# Interface edits to a minibinder against an HI1506-related protein

The starting design was a 93-residue minibinder that rested its first and fourth helices against strands and loops of the target, an HI1506-related protein from Gammaproteobacteria. All structures and binding changes here were computed predictions, not measurements.

Target sequence: MSKVLVIYAVAALAGTFRRAGTTFTTEGVAFPEGHFSPEQLNAINAEKRLSVREVEASAVPETVDTRLLEAAAARKANEKGQAKKGEGNAPTAETLDQAFALLDKSNNDHFTATGLPQLDALSRLLSRPVKAAERDPAWAEFVAKQSATNQQGAE

Starting design: SYYKRRVRRLLIRILRLLVIADASPDPAPYFRRIVRALRRVIRVALLLGDVSRRRVRRIRRLARRMIRKIEGGDHEDADGYQDTVDAIAEGLN

On binder helix 1, Leu11, Ile12 and Leu15 gathered around target Leu13, and Asp22 formed a salt bridge with target Arg18. On helix 4, Ala78 lay against that arginine, while Gln82 hydrogen-bonded to its backbone. Binder Asp79, Asp83 and Asp86 faced a basic patch made of target Arg18, Arg19 and Arg49.

## Mutant 1: p.Asp79Gln + p.Asp83Ser

With p.Asp79Gln + p.Asp83Ser in place, predicted binding was weaker than for the starting design. Binder Asp79 had paired with target Arg18, and binder Asp83 with target Arg19 and Arg49. The mutant could not be placed reliably, perhaps because both charges were gone.

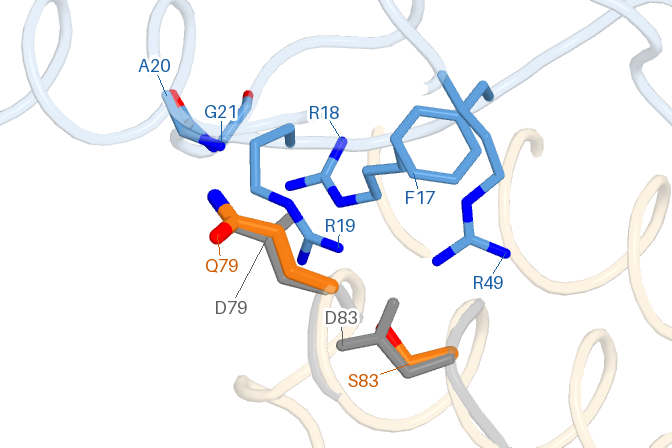
The p.Asp79Gln + p.Asp83Ser mutant laid onto the earlier pose near target Arg18, Arg19 and Arg49, with old side chains gray, new ones orange and target residues blue. Throughout, dashed lines are the polar contacts of just the one model drawn; the text counts only contacts that most of the models share.

## Mutant 2: p.Asp79Thr

The p.Asp79Thr mutant showed poorer predicted binding. Besides its salt bridge, the aspartate had hydrogen-bonded to the backbone of target Ala20 and Gly21. Neutral, branched threonine probably could not fill both roles, and its pose was uncertain.

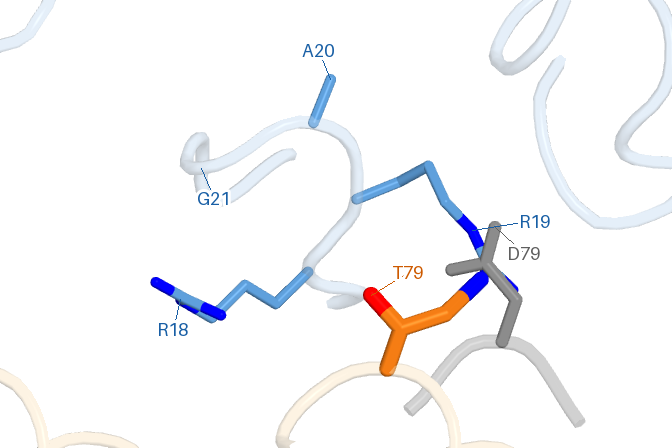
The p.Asp79Thr edit beside target Arg18, Arg19, Ala20 and Gly21.

## Mutant 3: p.Asp22Leu + p.Ala89Phe

Against the target, p.Asp22Leu + p.Ala89Phe was predicted to perform on par with the starting design, and was not kept. Binder Leu22 still touched target Arg18, without the salt bridge, while Phe89 leaned on target Leu13, which alanine had only grazed. The pose shifted, bringing binder Arg8 to target Leu13 and binder Pro25 to target Trp139. The added packing may have offset the lost charge pair.

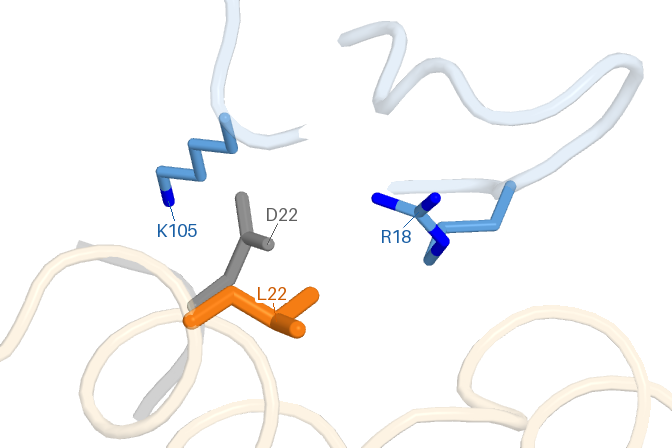
The p.Asp22Leu edit near target Arg18 and Lys105, with the old binder laid onto the new pose.

## Mutant 4: p.Asp22Asn

The model suggested that p.Asp22Asn left affinity lower than before. No dependable pose emerged. Asparagine is close to aspartate in size but neutral, so the charge facing target Arg18 appeared to matter.

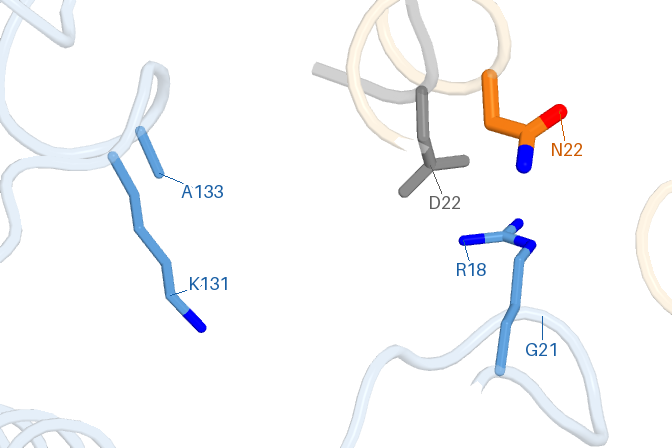
The p.Asp22Asn edit near target Arg18 and Gly21.

## Mutant 5: p.Asp79Phe + p.Ala89Leu

With p.Asp79Phe + p.Ala89Leu, modelled binding weakened. Phenylalanine could not supply the polar side-chain contacts of binder Asp79, and the pose was too uncertain to show whether Leu89 reached target Leu13. The two effects were not separated.

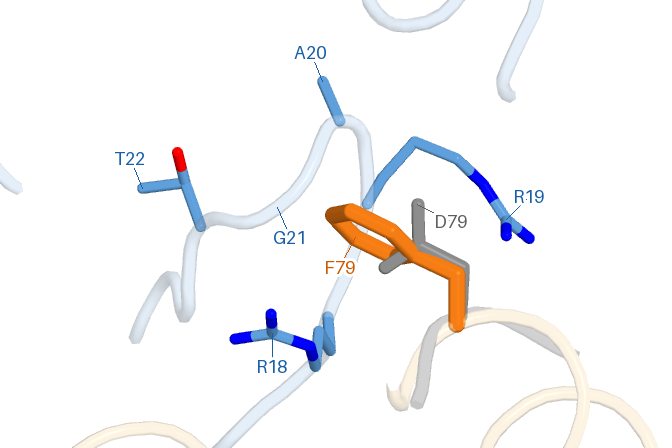
The p.Asp79Phe edit laid onto the earlier pose near target Arg18 through Thr22.

## Mutant 6: p.Asp83Gln

The computed binding call for p.Asp83Gln was a loss. Binder Asp83 had bridged target Arg19 and Arg49 while sitting near the like-charged target Glu47. Neutralizing it left no reliable pose, suggesting that the attraction had outweighed the repulsion.

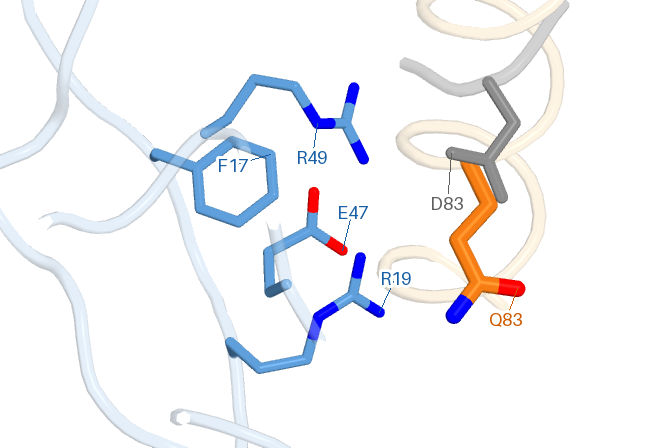
The p.Asp83Gln edit among target Arg19, Glu47 and Arg49.

## Mutant 7: p.Leu11Thr + p.Asp86Lys

With p.Leu11Thr + p.Asp86Lys in place, expected binding was weaker than for the starting design. Threonine offered less nonpolar surface to target Leu13, and lysine put a positive charge where aspartate had paired with target Arg49. Either could explain why the binder found no clear placement.

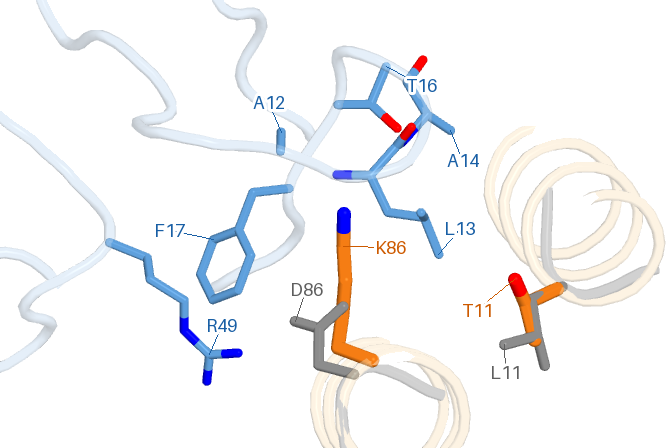
The p.Leu11Thr + p.Asp86Lys mutant laid onto the earlier pose near target Leu13, Phe17 and Arg49.

## Mutant 8: p.Gln82Ser

The p.Gln82Ser mutant showed poorer computed binding. Glutamine had lain against target Phe17 and Arg18 and hydrogen-bonded to the latter's backbone. Serine was probably too short to do so, though no trustworthy pose confirmed this.

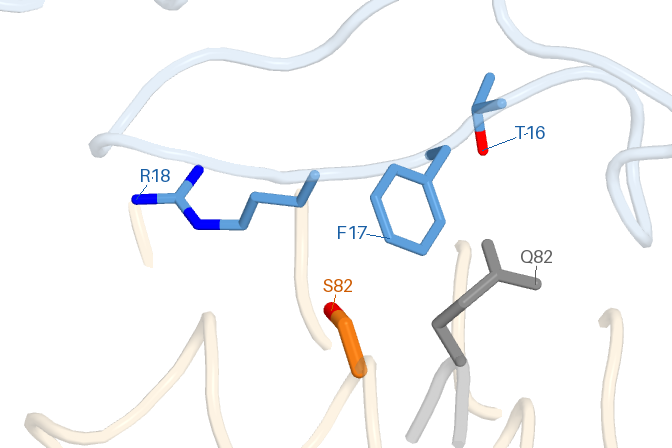
The p.Gln82Ser edit beside target Thr16, Phe17 and Arg18.

## Mutant 9: p.Asp86Phe

Against the target, p.Asp86Phe was predicted to perform far better than the starting design. The ring kept contact with target Arg49 and also reached target Leu13 and Phe17. Binder positions 83 and 86 both lost their salt bridges to that arginine, and Asp79 lost its packing against target Arg19. Covering the nonpolar patch was apparently worth much more, and this became the best design so far.

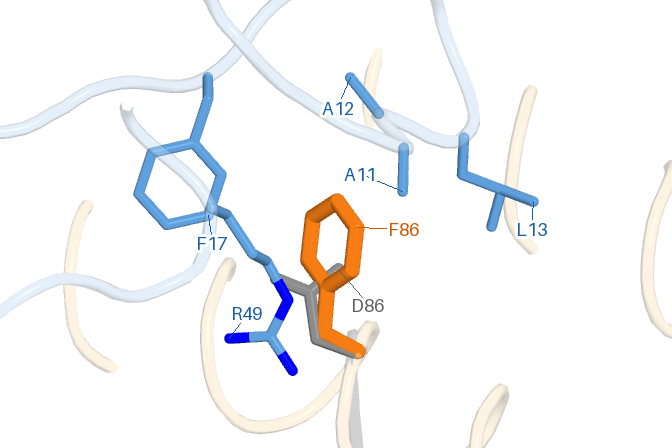
The p.Asp86Phe edit near target Leu13, Phe17 and Arg49, with the old binder laid onto the new pose.

## Mutant 10: p.Gln82Phe

The model suggested that adding p.Gln82Phe lowered affinity. The ring touched target Thr16 as well as Phe17 and Arg18, but lacked glutamine's hydrogen bond to the target backbone. As the pose moved, binder Asp79 traded a salt bridge with target Arg19 for packing there and hydrogen bonds to the backbone of target Ala20 and Gly21. Extra contact did not seem to replace glutamine's polar anchor.

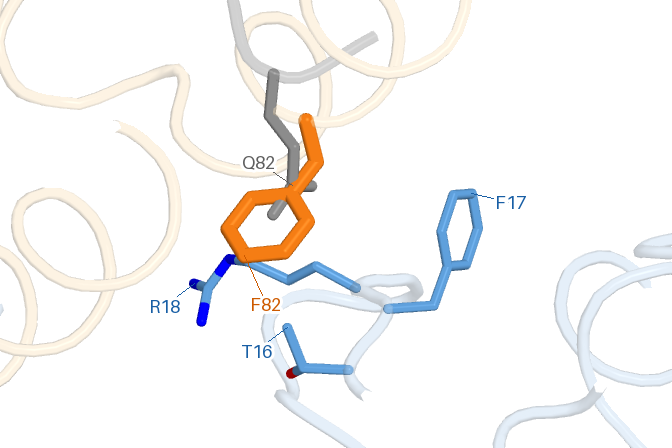
The p.Gln82Phe edit beside target Thr16, Phe17 and Arg18.

## Mutant 11: p.Asp22Ala

With p.Asp22Ala, predicted binding weakened. The salt bridge and packing with target Arg18 disappeared, and in a shifted pose the alanine's backbone hydrogen-bonded to target Lys105, apparently a poor exchange.

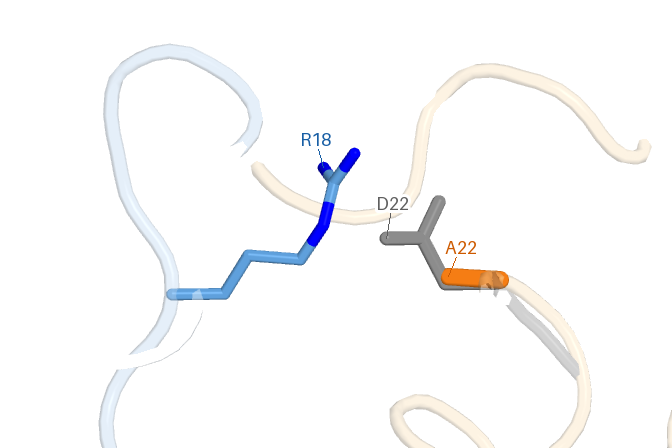
The p.Asp22Ala edit near target Arg18, with the old binder laid onto the new pose.

## Mutant 12: p.Ala78Leu

The computed binding call for p.Ala78Leu was a gain. Both side chains rested on target Arg18, so the contacts alone did not explain it, although leucine may have covered more of the arginine's aliphatic stem. Binder Leu78 was carried forward with Phe86.

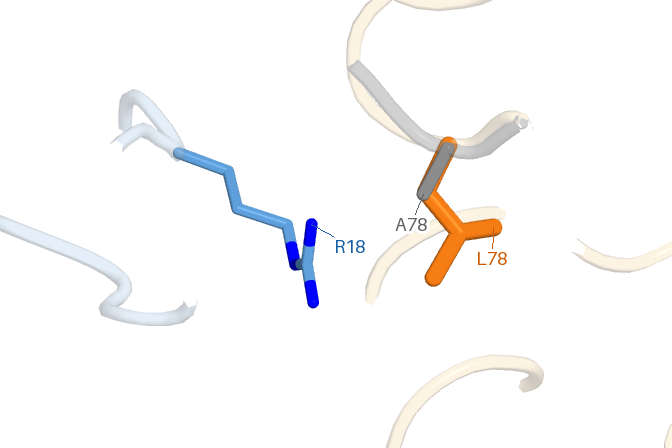
The p.Ala78Leu edit beside target Arg18.

## Mutant 13: p.Leu78Tyr + p.Phe86Asp

With p.Leu78Tyr + p.Phe86Asp in place, modelled binding was far weaker than for the best design so far. Tyrosine still met target Arg18. Aspartate paired with target Arg49 but gave up the ring's packing against target Ala12, Leu13, Phe17 and Arg49. The pose shifted, and binder Glu90 lost a salt bridge to target Arg49. Mutant 9 pointed to the missing ring as a likely cause, leaving tyrosine's share unknown.

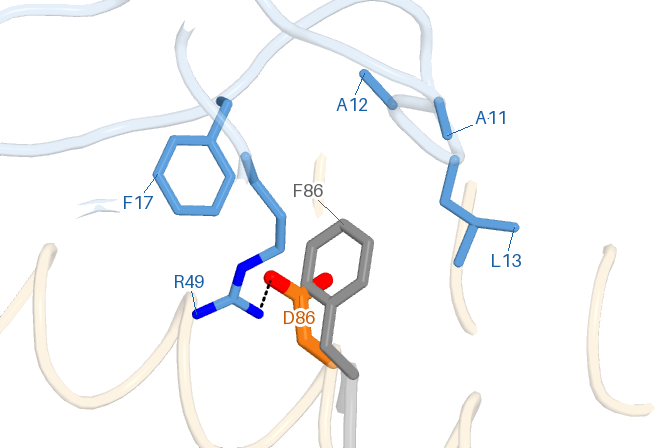
The p.Phe86Asp edit near target Ala12, Leu13, Phe17 and Arg49.

## Mutant 14: p.Ile20Ala + p.Phe86Tyr

The p.Ile20Ala + p.Phe86Tyr mutant showed better predicted binding. Tyrosine no longer packed against target Ala12, but stayed on target Leu13, Phe17 and Arg49 and added a hydrogen bond to the Leu13 backbone. Binder position 20 had no lasting target contact before or after. The new bond was a plausible reason, but neither edit was tested alone. Both were carried forward with Leu78.

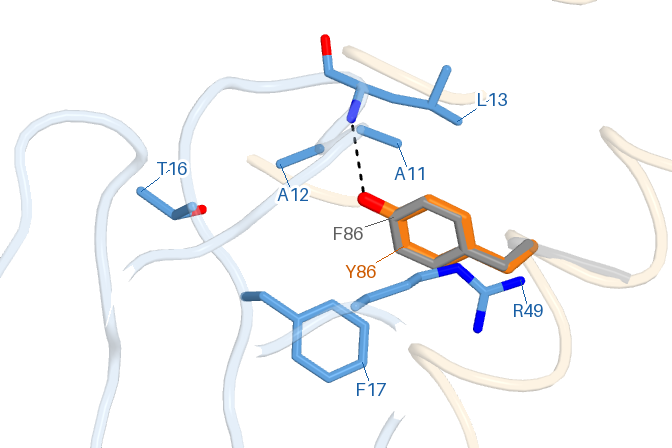
The p.Phe86Tyr edit near target Leu13, Phe17 and Arg49.

## Mutant 15: p.Asp79Trp

Against the target, p.Asp79Trp was predicted to perform far worse than the best design so far. The aspartate had bridged target Arg18 and Arg19. A bulky, neutral indole could not make those charge pairs, which may explain the lack of a credible pose.

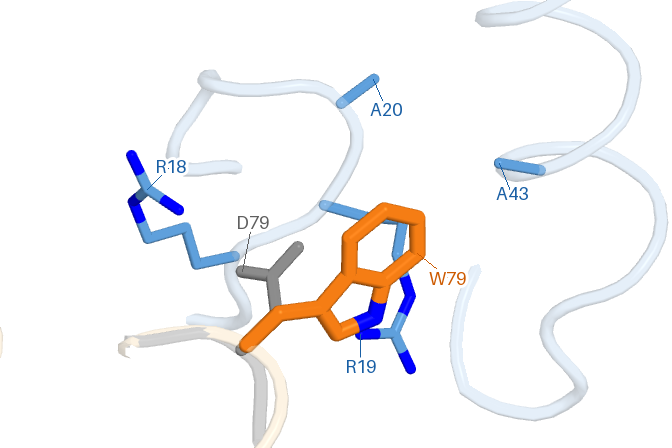
The p.Asp79Trp edit laid onto the earlier pose near target Arg18 and Arg19.

## Mutant 16: p.Leu15Asp + p.Gln82Asp

The model suggested that p.Leu15Asp + p.Gln82Asp left affinity far lower than before. One aspartate replaced a leucine lying against nonpolar target Leu13 and Ala14, and the other removed the amide bonded to the backbone of target Arg18. Both may have hurt, but the uncertain pose could not distinguish them.

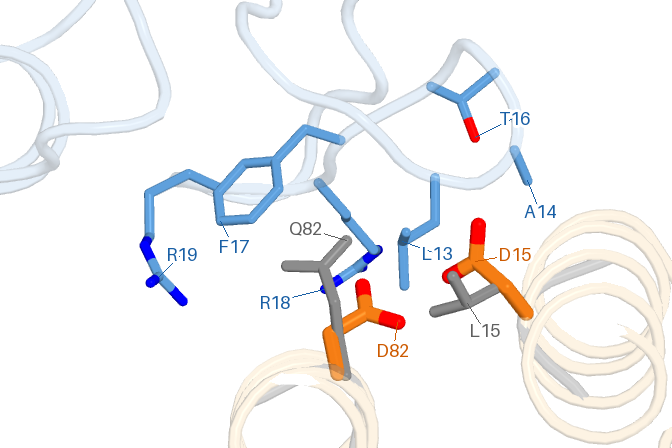
The p.Leu15Asp + p.Gln82Asp mutant laid onto the earlier pose near target Leu13, Ala14, Phe17 and Arg18.

## Mutant 17: p.Arg8Lys + p.Tyr86Asp

With p.Arg8Lys + p.Tyr86Asp, expected binding weakened sharply. Lysine settled on target Leu13, which arginine had only brushed, but aspartate scarcely reached target Phe17 and Arg49 and lacked tyrosine's hydrogen bond. In the altered pose, binder Asp79 also lost its salt bridge to target Arg19. Removal of the ring was again the likelier cause, though it was not isolated here.

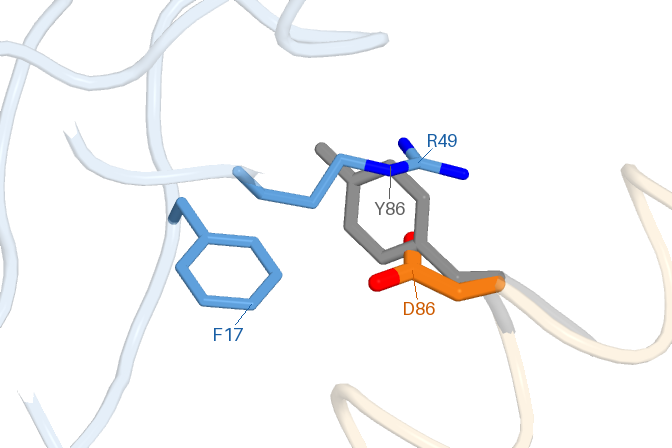
The p.Tyr86Asp edit near target Phe17 and Arg49, with the old binder laid onto the new pose.

## The design with p.Ile20Ala + p.Ala78Leu + p.Asp86Tyr

Mutant 14 was the best overall, with a confidently modelled interface and far better predicted binding than the starting design.

Final sequence: SYYKRRVRRLLIRILRLLVAADASPDPAPYFRRIVRALRRVIRVALLLGDVSRRRVRRIRRLARRMIRKIEGGDHEDLDGYQDTVYAIAEGLN

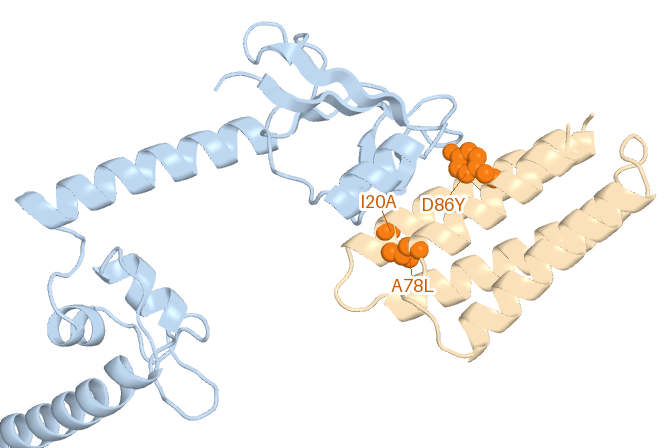
The final complex, with the target pale blue, the binder pale orange and the side chains from p.Ile20Ala + p.Ala78Leu + p.Asp86Tyr as orange spheres.

The predictions favored an aromatic ring at binder position 86, over target Leu13, Phe17 and Arg49, where tyrosine could also bond to the backbone. Nonpolar binder Ile12 and Leu15 covered target Leu13 and Ala14, and leucine was preferred to alanine at binder position 78, against target Arg18. They also favored binder Gln82, bonded to the target strand, and aspartates at binder positions 22, 79 and 83, facing target Arg18 and Arg19. Binder Glu90, never edited, paired with target Arg49.

They argued against neutralizing those aspartates without compensating contacts, replacing Gln82 with a shorter or aromatic side chain, and putting a charge at binder position 86, where covering the target's nonpolar patch appeared to count for more than a salt bridge.